The target is a biotin-requiring enzyme from Peptococcus, or possibly one domain of it.

Target sequence: MTTLQMPQLSDDMTEALLCAWLVDEGAHFSAGEALYEVETDKVVAQIEADHAGTLLRQLAEAGEPVPCGADVAEVRYDDR

Starting antibody Fv, numbered sequentially along each chain (H: marks heavy, L: light, and target residues have no prefix): VH: EVQLQQSGPELVKPGASVKMSCKASGYTFKTLRIHWVKQKPGQGLEWIGFILLGNGVIKYNEKFKGKATLTSDKSSSTAYMELSSLTSKDSAVYYCARNKYLALYLAYWGQGTTLTVSS VL: DVLMTQTPLSLPVSLGDQASISCRSSQSLVDINGHNRLEWYLQKPGQSPKLLIYKASNRASGVPDRFSGSGSGTDFTLKISRVEAEDLGVYYCFQQLYFPFTFGGGTKLEIK

Structure prediction before any mutation:
């Protein structure tokens, strides 16, 4: 089990708005698949998975501002 | 089938306001954004802003704050743009465009709404 | 605002020629995932814009393989290997990384 954190999307960013989840709890995802969308004052981005796995829990809700470094998801990566 | 149907052409006087619509048909999803784009006659494209159709989150190009107001109606899958304090500089074709599921690029475009502001 | 500079402004060609259109951004368009957030659109006369290329080099569904996009960072190119009459119109690059999103000034592809 791995916990994913809100990345820093720009130099002065302290938080980002979690716009939407693209993967439901319990769903499998592939490497490179977009997991959720975020936006700040400066950018909009999709946050992609590094590896294939399963989304275990969504720790933040859509519409919620989330600080950089705060937990957003628990995942389980597939065996390699 | 995915389509964006925009409201018909508008002829208005300076100082008035106009509200145009963009109805999305086909499937919807949580990250569906309706973008608005301005094109003056014989000129290029200018991004106005977007609205997330589902939750109403809005981002404006600062240039259009105070000029454009974006709203939406989730139940009808319709986005609206109101333009206020109209002048001849607002005469243009206004497009709406939307993203594709799991993507950010503008995969689908409406047919455009022509606004003419004349004295 | 990210400035998007297209060259040339007008590109006269004969049918069957190769065409090449340049787009330069005032800052890098590489996002957090390593993708270039650069898109190409074609607006044919009297029509709405239509997506051709996303993420700098990926063809959208239904776009012929004679269209190819390349480049990274700040320098991008759209190539058409054999121009057909249906390819005529104005080509725009578009960045969708930094607010406000911005279009290039356009390149008109026209018959000599």
């Amino acid at each position: 089990m791995t916990t994913l954190q809100m990345p820093q999307l720009s130099d002065d960013m302290t938080e980002a708005l979690l716009c939407a989840w693209l993967v439901d709890e319990g769903a499998h995802f592939s490497a490179g698949e977009a997991l959720y969308e975020v936006e700040t004052d400066k950018v909009v981005a999709q946050i992609e998975a590094d590896h294939a796995g399963t989304l275990l829990r969504q720790l933040a809700e859509a519409g919620e501002p989330v600080p950089c470094g705060a937990d957003v998801a628990e995942v389980r990566y597939d065996d390699r | 089938e995915v389509q964006l149907q925009q409201s018909g052409p508008e002829l208005v006087k300076p100082g008035a306001s106009v509200k145009m619509s963009c109805k999305a048909s086909g499937y919807t999803f949580k990250t569906l954004r309706i973008h608005w784009v301005k094109q003056k006659p014989g000129q290029g494209l200018e991004w106005i802003g977007f609205i997330l159709l589902g939750n109403g989150v809005i981002k404006y190009n600062e240039k259009f704050k105070g000029k454009a107001t974006l709203t939406s109606d989730k139940s009808s899958s319709t986005a609206y743009m109101e333009l206020s304090s109209l002048t001849s500089k607002d005469s243009a074709v206004y497009y709406c465009a939307r993203n594709k599921y799991l993507a950010l690029y503008l995969a689908y475009w409406g047919q455009g709404t022509t606004l003419t502001v004349s004295s | 605002d990210v400035l998007m500079t297209q060259t040339p402004l007008s590109l006269p060609v004969s049918l069957g020629d190769q065409a090449s259109i340049s787009c330069r951004s005032s800052q890098s368009l590489v996002d957090i995932n390593g993708h270039n957030r650069l898109e190409w659109y074609l607006q044919k006369p009297g029509q709405s814009p239509k997506l051709l290329i996303y993420k700098a080099s990926n063809r959208a569904s239904g776009v012929p393989d004679r269209f190819s996009g390349s480049g990274s960072g700040t320098d991008f190119t759209l190539k058409i290997s054999r121009v057909e009459a249906e390819d005529l119109g104005v080509y725009y690059c578009f960045q969708q990384l930094y607010f406000p999103f911005t279009f290039g000034g356009g390149t008109k592809l026209e018959i000599k």

All structures and binding effects here are computed, not measured.

The first mutant pairs L:I32M in CDR-L1 with L:L97N in CDR-L3. L:I32 packs against L9, while L:L97 only grazes K42, V43 and V44. Predicted affinity falls sharply, and no reliable pose emerges. Trading a branched side chain for a flexible one may loosen the fit at L9, or the polar asparagine may unsettle CDR-L3.

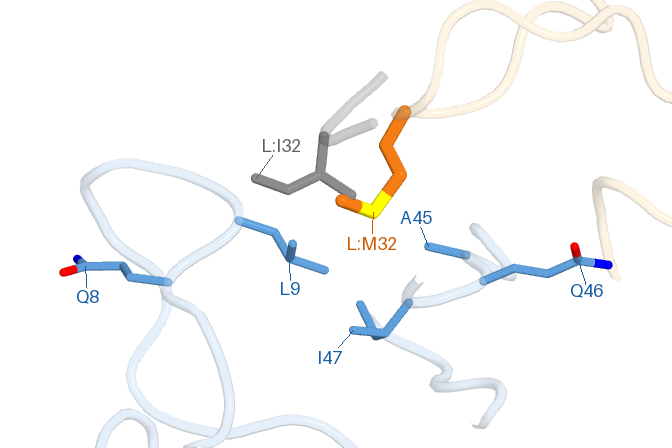
L:I32M near L9, Q46 and I47, with the old side chain in gray, the new one in orange and target residues in blue. Throughout, dashed lines are the polar contacts of just the one model drawn; the text follows the consensus of the predictions, so the two can differ.

Next come H:V57I and H:A103S. H:V57 in CDR-H2 rests on L17, and H:A103 in CDR-H3 brushes E37 and Q46. The mutant is predicted to bind more tightly and becomes the baseline. Isoleucine keeps L17 and also reaches C19, while serine just skims Q46. An extra carbon covering more of a hydrophobic strand is a plausible explanation, though the serine may contribute.

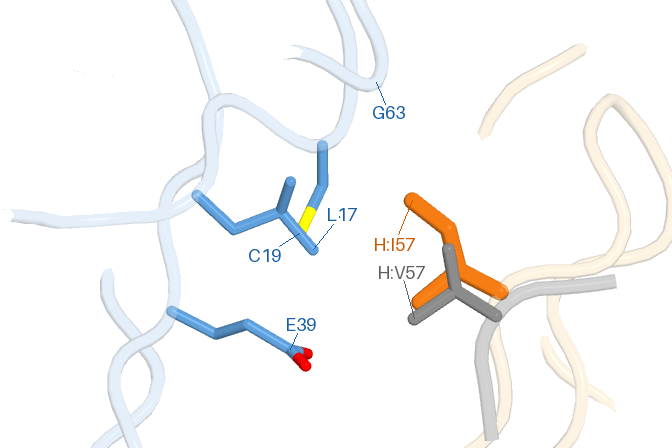
H:V57I beside L17 and C19.

H:R33N changes a CDR-H1 arginine that forms a salt bridge with E37. The predicted effect is strongly negative, with no dependable pose. Asparagine is neutral and much shorter, so it probably can neither reach the carboxylate nor balance its charge.

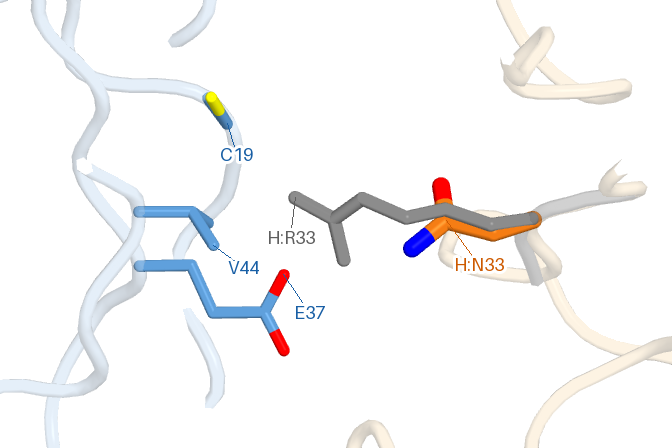
H:R33N laid onto the baseline pose, with C19, E37 and V44.

L:N33F is tried with L:Y98K. L:N33 in CDR-L1 hydrogen-bonds to the backbone of Q46 and E48 and lies against E48, and L:Y98 in CDR-L3 packs on V43. The pair is predicted to bind far more weakly, and the model cannot place it with confidence. Phenylalanine has no side-chain hydrogen bonds to offer, and lysine puts a charge beside a valine, so either could be responsible.

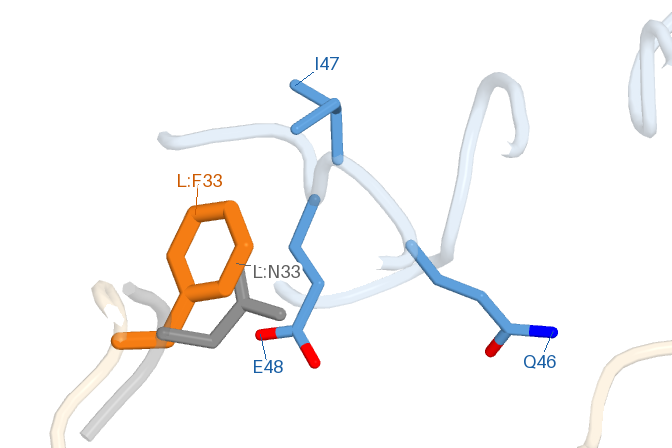
L:N33F next to Q46, I47 and E48.

H:I57V undoes an earlier mutation at the residue covering L17 and C19, and comes with L:H35D, at a CDR-L1 histidine that hydrogen-bonds to E48. Predicted affinity falls steeply, leaving no trustworthy pose. The starting design docks with valine at H:57, so suspicion falls on the aspartate, which would face another negative charge.

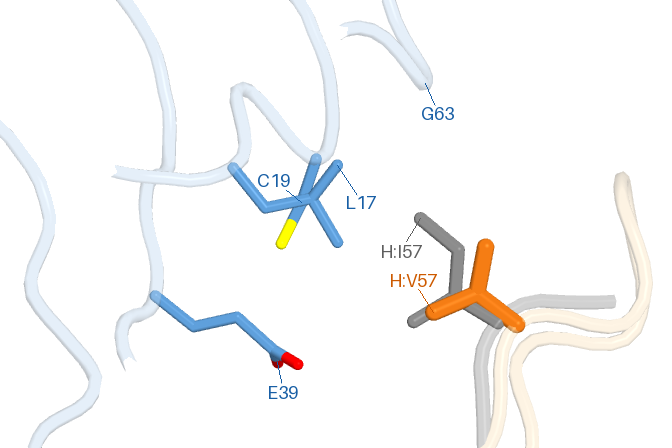
H:I57V superimposed on the baseline pose, near L17 and C19.

H:S103T adds a methyl group to a residue that only skims Q46. Predicted affinity is essentially unchanged, and serine stays. Threonine brushes E37 and Q46, and H:L52 picks up packing on C19. The position seems peripheral enough to accept either small side chain.

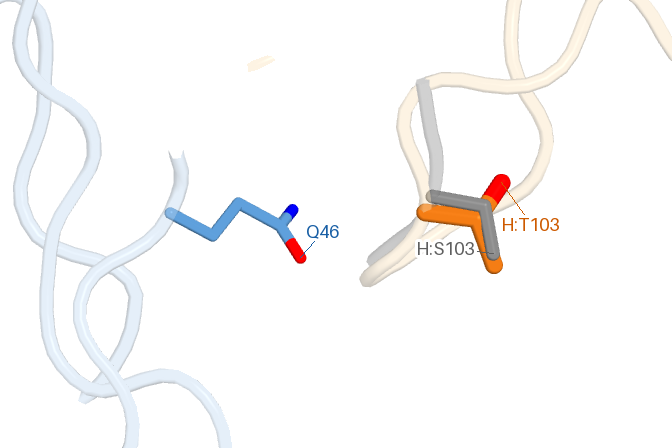
H:S103T beside Q46.

H:F50V and L:F101Y alter two aromatics: H:F50 in CDR-H2 has marginal contact with E39, and L:F101 in CDR-L3 packs against V44. The predicted effect is negative. Valine makes no lasting contact and tyrosine only grazes V44. H:I57 also loses C19, and H:K59 loses its hydrogen bond to the T40 backbone, suggesting a shift that spreads beyond the mutated sites.

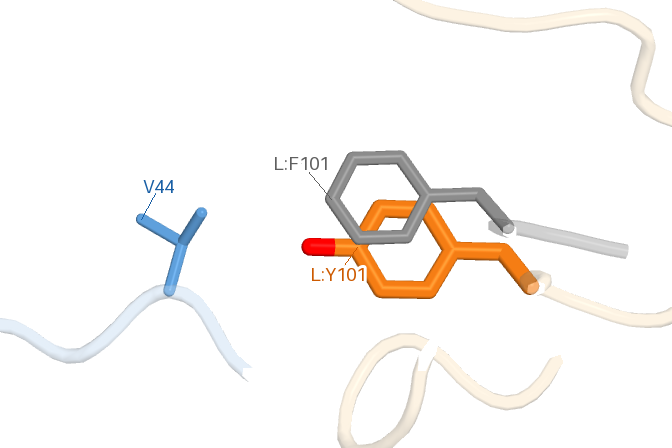
L:F101Y beside V44.

Another mutant combines H:L104Q with L:R37L. H:L104 in CDR-H3 lies against Q46, and L:R37 in CDR-L1 hydrogen-bonds to the V44 backbone. It is predicted to bind more weakly. Glutamine still packs on Q46, but leucine has no steady hold on the target. The backbone hydrogen bond from H:L102 to Q46 disappears, as does H:T31's packing on E37. A looser grip along the V44–Q46 strand is a likely cause, though the two mutations cannot be separated.

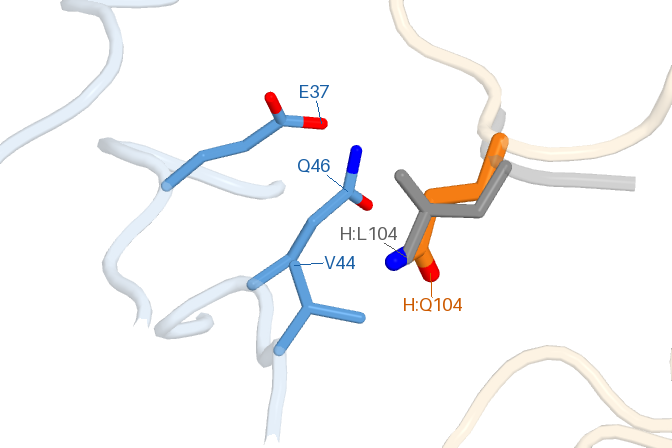
H:L104Q with E37, V44 and Q46.

L:I32H and L:N33Y replace the neighbours that pack on L9 and hydrogen-bond to the Q46 and E48 backbone. Predicted affinity falls a long way, and no convincing pose is found. Two rings may be too bulky here, and neither reproduces the original chemistry. Both mutants with an aromatic at L:33 fare poorly, but each carries a second mutation.

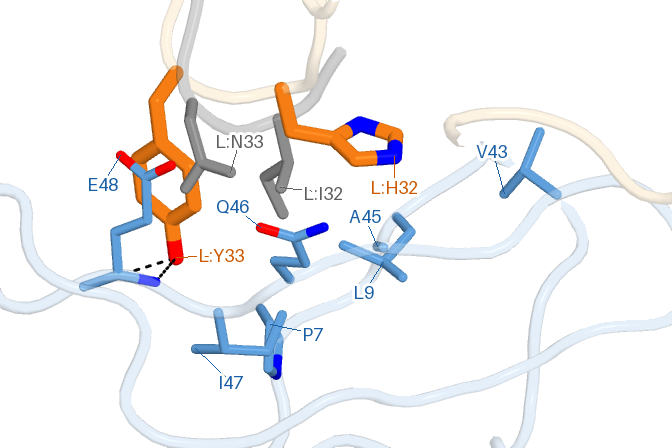
L:N33Y and L:I32H near L9, Q46, I47 and E48.

L:Y98K now appears alone, replacing the ring that rests on V43. The predicted effect is strongly negative, again without a reliable pose. Lysine probably covers V43 poorly and may be repelled by K42. This mutation is enough to account for the earlier result with L:N33F, so the cost of that phenylalanine remains unknown.

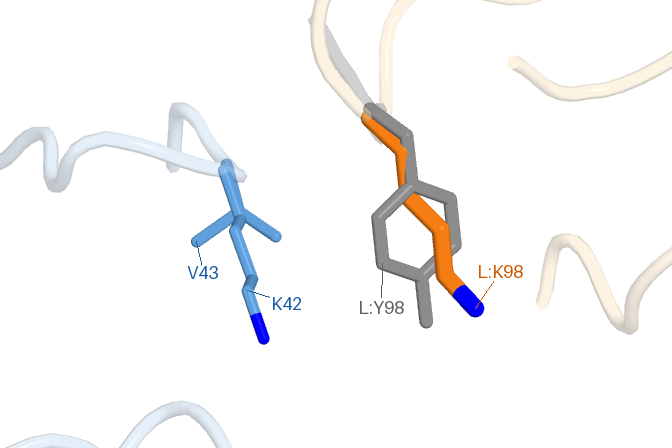
L:Y98K laid onto the baseline pose, with K42 and V43.

L:F101Y on its own adds just a hydroxyl to the ring packing on V44. This mutant is predicted to bind much more weakly. Tyrosine keeps only slight contact with V44, H:F50 now packs there, and H:K59 again loses its bond to T40. The hydroxyl seems to fit badly in this nonpolar spot. The penalty is smaller alongside H:F50V, perhaps because valine leaves more room.

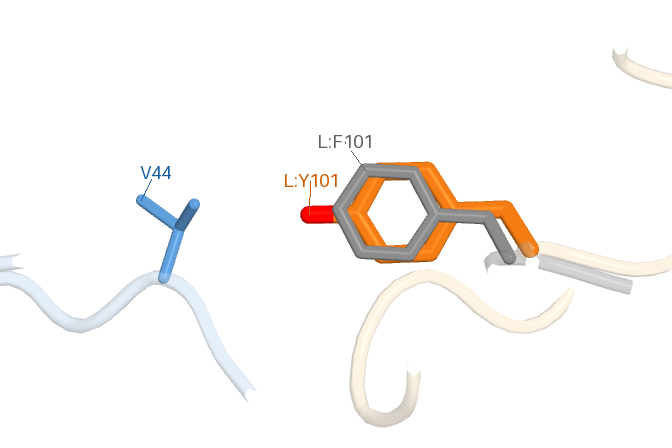
The single mutation L:F101Y at V44.

H:A107G and L:Q96G each remove a side chain from a CDR3 loop. H:A107 has no stable target contact, and L:Q96 only brushes V44. Predicted affinity rises, and both enter the baseline. Neither glycine adds a contact, but H:R33 gains a salt bridge with E39 and H:L104 packs on A45. Meanwhile H:T31 loses E37, and L:R37 loses its bond to V44. Extra space or flexibility may let the loops settle differently, though neither glycine can be credited alone.

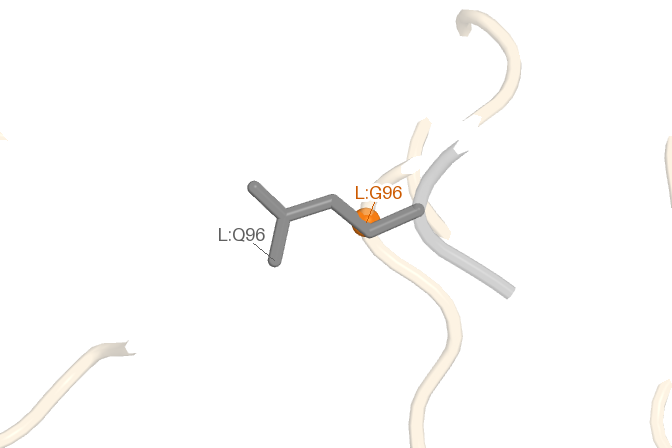
L:Q96G, with no target residue close enough to draw.

L:G96R puts a long, charged side chain on that light-chain glycine, which has only a glancing contact with V44. The predicted effect is heavily negative, and the pose becomes uncertain. Since glutamine and glycine both allow docking, arginine likely brings more bulk or charge than the site can hold.

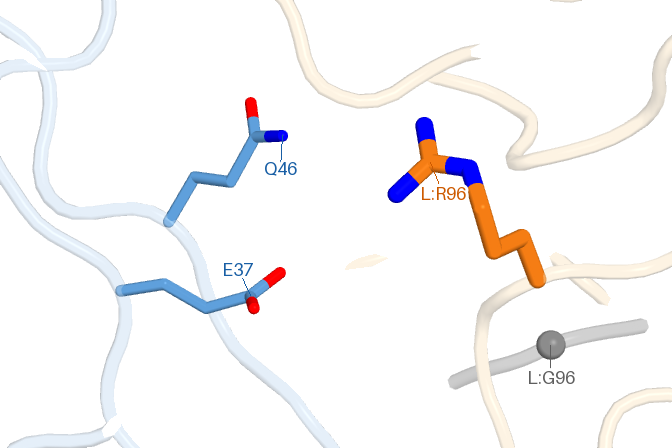
L:G96R with E37 and Q46.

H:Y101P, at a CDR-H3 residue with no steady target contact, is combined with L:Y98D, at the ring covering V43. The mutant is predicted to bind more weakly. Proline makes no lasting contact either, aspartate only grazes K42 and V43, and H:R33 loses its salt bridge with E39. Lost packing on V43 may be the cause, or proline may distort CDR-H3.

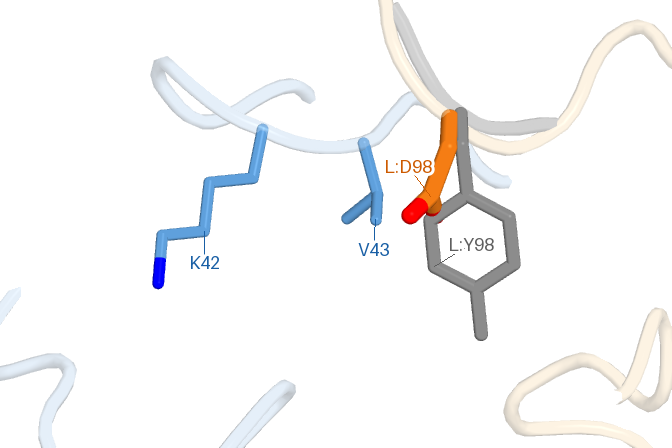
L:Y98D near K42 and V43.

H:S103G comes with L:H35P. The serine lightly touches E37 and Q46, and the histidine hydrogen-bonds to E48. Predicted affinity falls sharply. Glycine keeps the faint contacts, but proline has no steady contact, L:N33 loses its bond to the E48 backbone, and H:L102 comes off L22. Disruption around E48 looks the likelier cause, although glycine could also loosen CDR-H3.

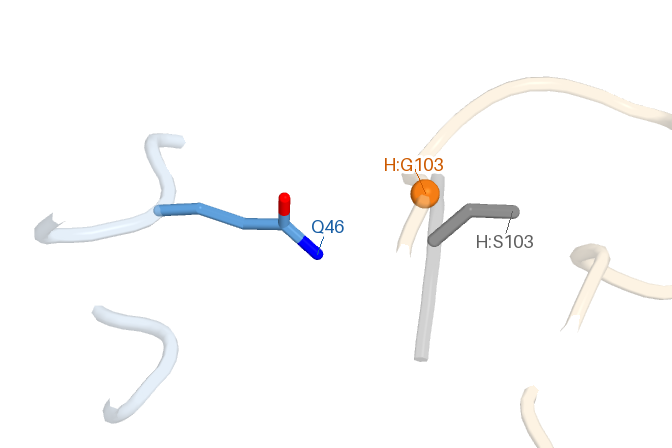
H:S103G beside Q46.

L:Y98D is then made alone, removing the ring from V43. The predicted effect is negative. Aspartate again only skims K42 and V43, with no salt bridge to the lysine. Both charges fare worse than tyrosine, which points to a need for packing surface. Aspartate's milder penalty would fit the nearby positive charge of K42.

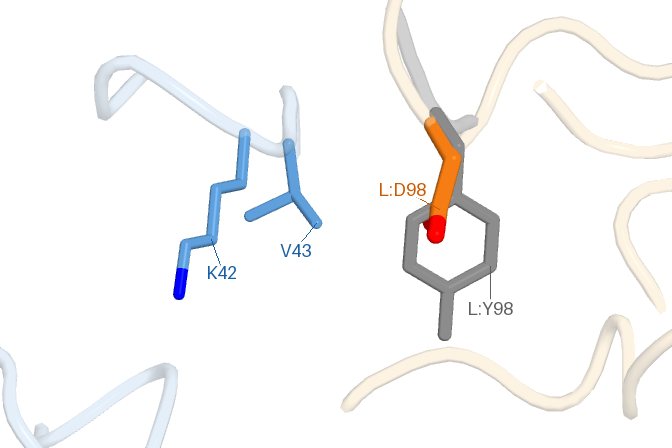
The single mutation L:Y98D with K42 and V43.

H:G54D adds a carboxylate at a CDR-H2 position with no stable target contact. The mutant is predicted to bind more tightly and becomes the baseline. Aspartate makes no steady contact either, and H:T31 loses its packing on A20, so the contacts do not explain the gain. An effect on loop shape is possible.

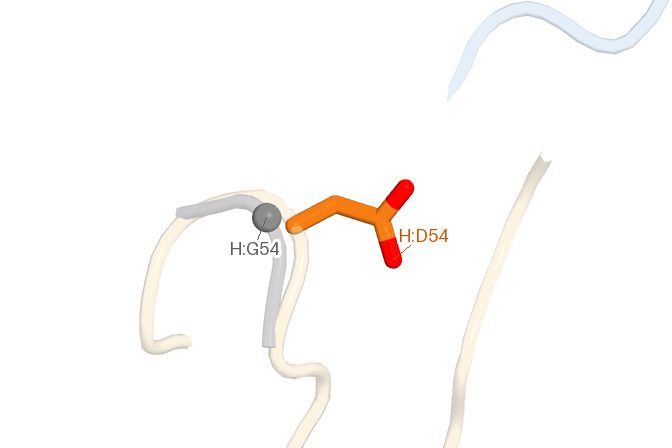
H:G54D, with no target residue within drawing range.

H:L52V is paired with L:F99P. H:L52 in CDR-H2 packs on C19, while L:F99 in CDR-L3 lies across K42, V43 and V44 and shares a backbone-to-backbone hydrogen bond with K42. Predicted affinity falls. Valine no longer holds C19, and proline keeps V43 and V44 but loses both the packing and the bond with K42. Valine is probably too short, and proline lacks both the aromatic ring and a backbone NH, so each could contribute.

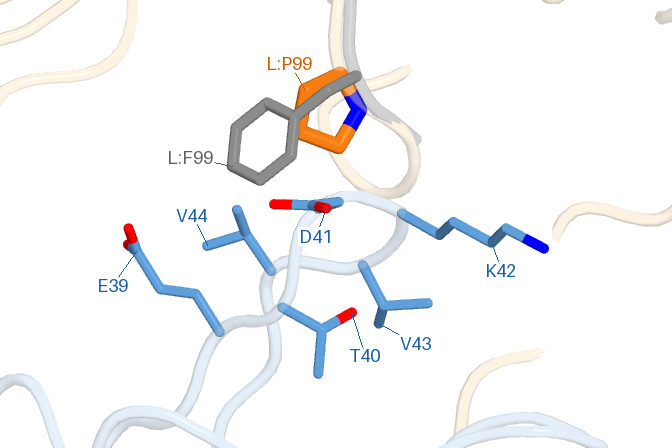
L:F99P along the target segment from E39 to V44.

The best design carries H:V57I, H:A103S, H:A107G, L:Q96G and H:G54D. Its modelled interface is confident, and it is predicted to bind much more tightly than the start.

Final sequence: VH: EVQLQQSGPELVKPGASVKMSCKASGYTFKTLRIHWVKQKPGQGLEWIGFILLDNGIIKYNEKFKGKATLTSDKSSSTAYMELSSLTSKDSAVYYCARNKYLSLYLGYWGQGTTLTVSS VL: DVLMTQTPLSLPVSLGDQASISCRSSQSLVDINGHNRLEWYLQKPGQSPKLLIYKASNRASGVPDRFSGSGSGTDFTLKISRVEAEDLGVYYCFQGLYFPFTFGGGTKLEIK

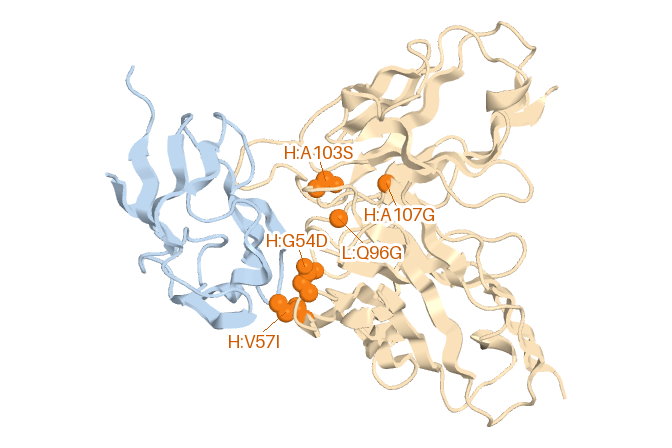
The final complex, with the target in pale blue, the binder in pale orange and side chains that differ from the start as orange spheres.

Against this target, the predictions favor a binder that pairs with the exposed backbone from K42 to E48 and covers the nonpolar side chains nearby. In the final model, L:F99 and L:L97 bond backbone to backbone with K42 and V44, H:L102 bonds to Q46 through its own backbone, and L:N33 bonds to the backbone of Q46 and E48. The clearest side-chain preferences are tyrosine over charged residues at L:98, on V43, and phenylalanine over tyrosine at L:101, on V44. Aliphatic residues supply further packing: H:L52 and H:I57 on the L17–C19 patch, H:L102 on L22, H:L104 on E37 and V44 through Q46, and L:I32 on L9.

The target's acidic residues appear to want positive charges or hydrogen-bond donors. The best supported is H:R33 at E37, joined by H:K30 at D24, H:K59 at E39 and L:H35 at E48. The predictions argue against shortening and neutralizing H:R33 or putting arginine at L:96 and, less firmly, against aspartate or proline at L:35 and proline at L:99. They favor keeping those anchors and tuning the edges, with aspartate at H:54, a small residue at H:103, and glycines together at H:107 and L:96.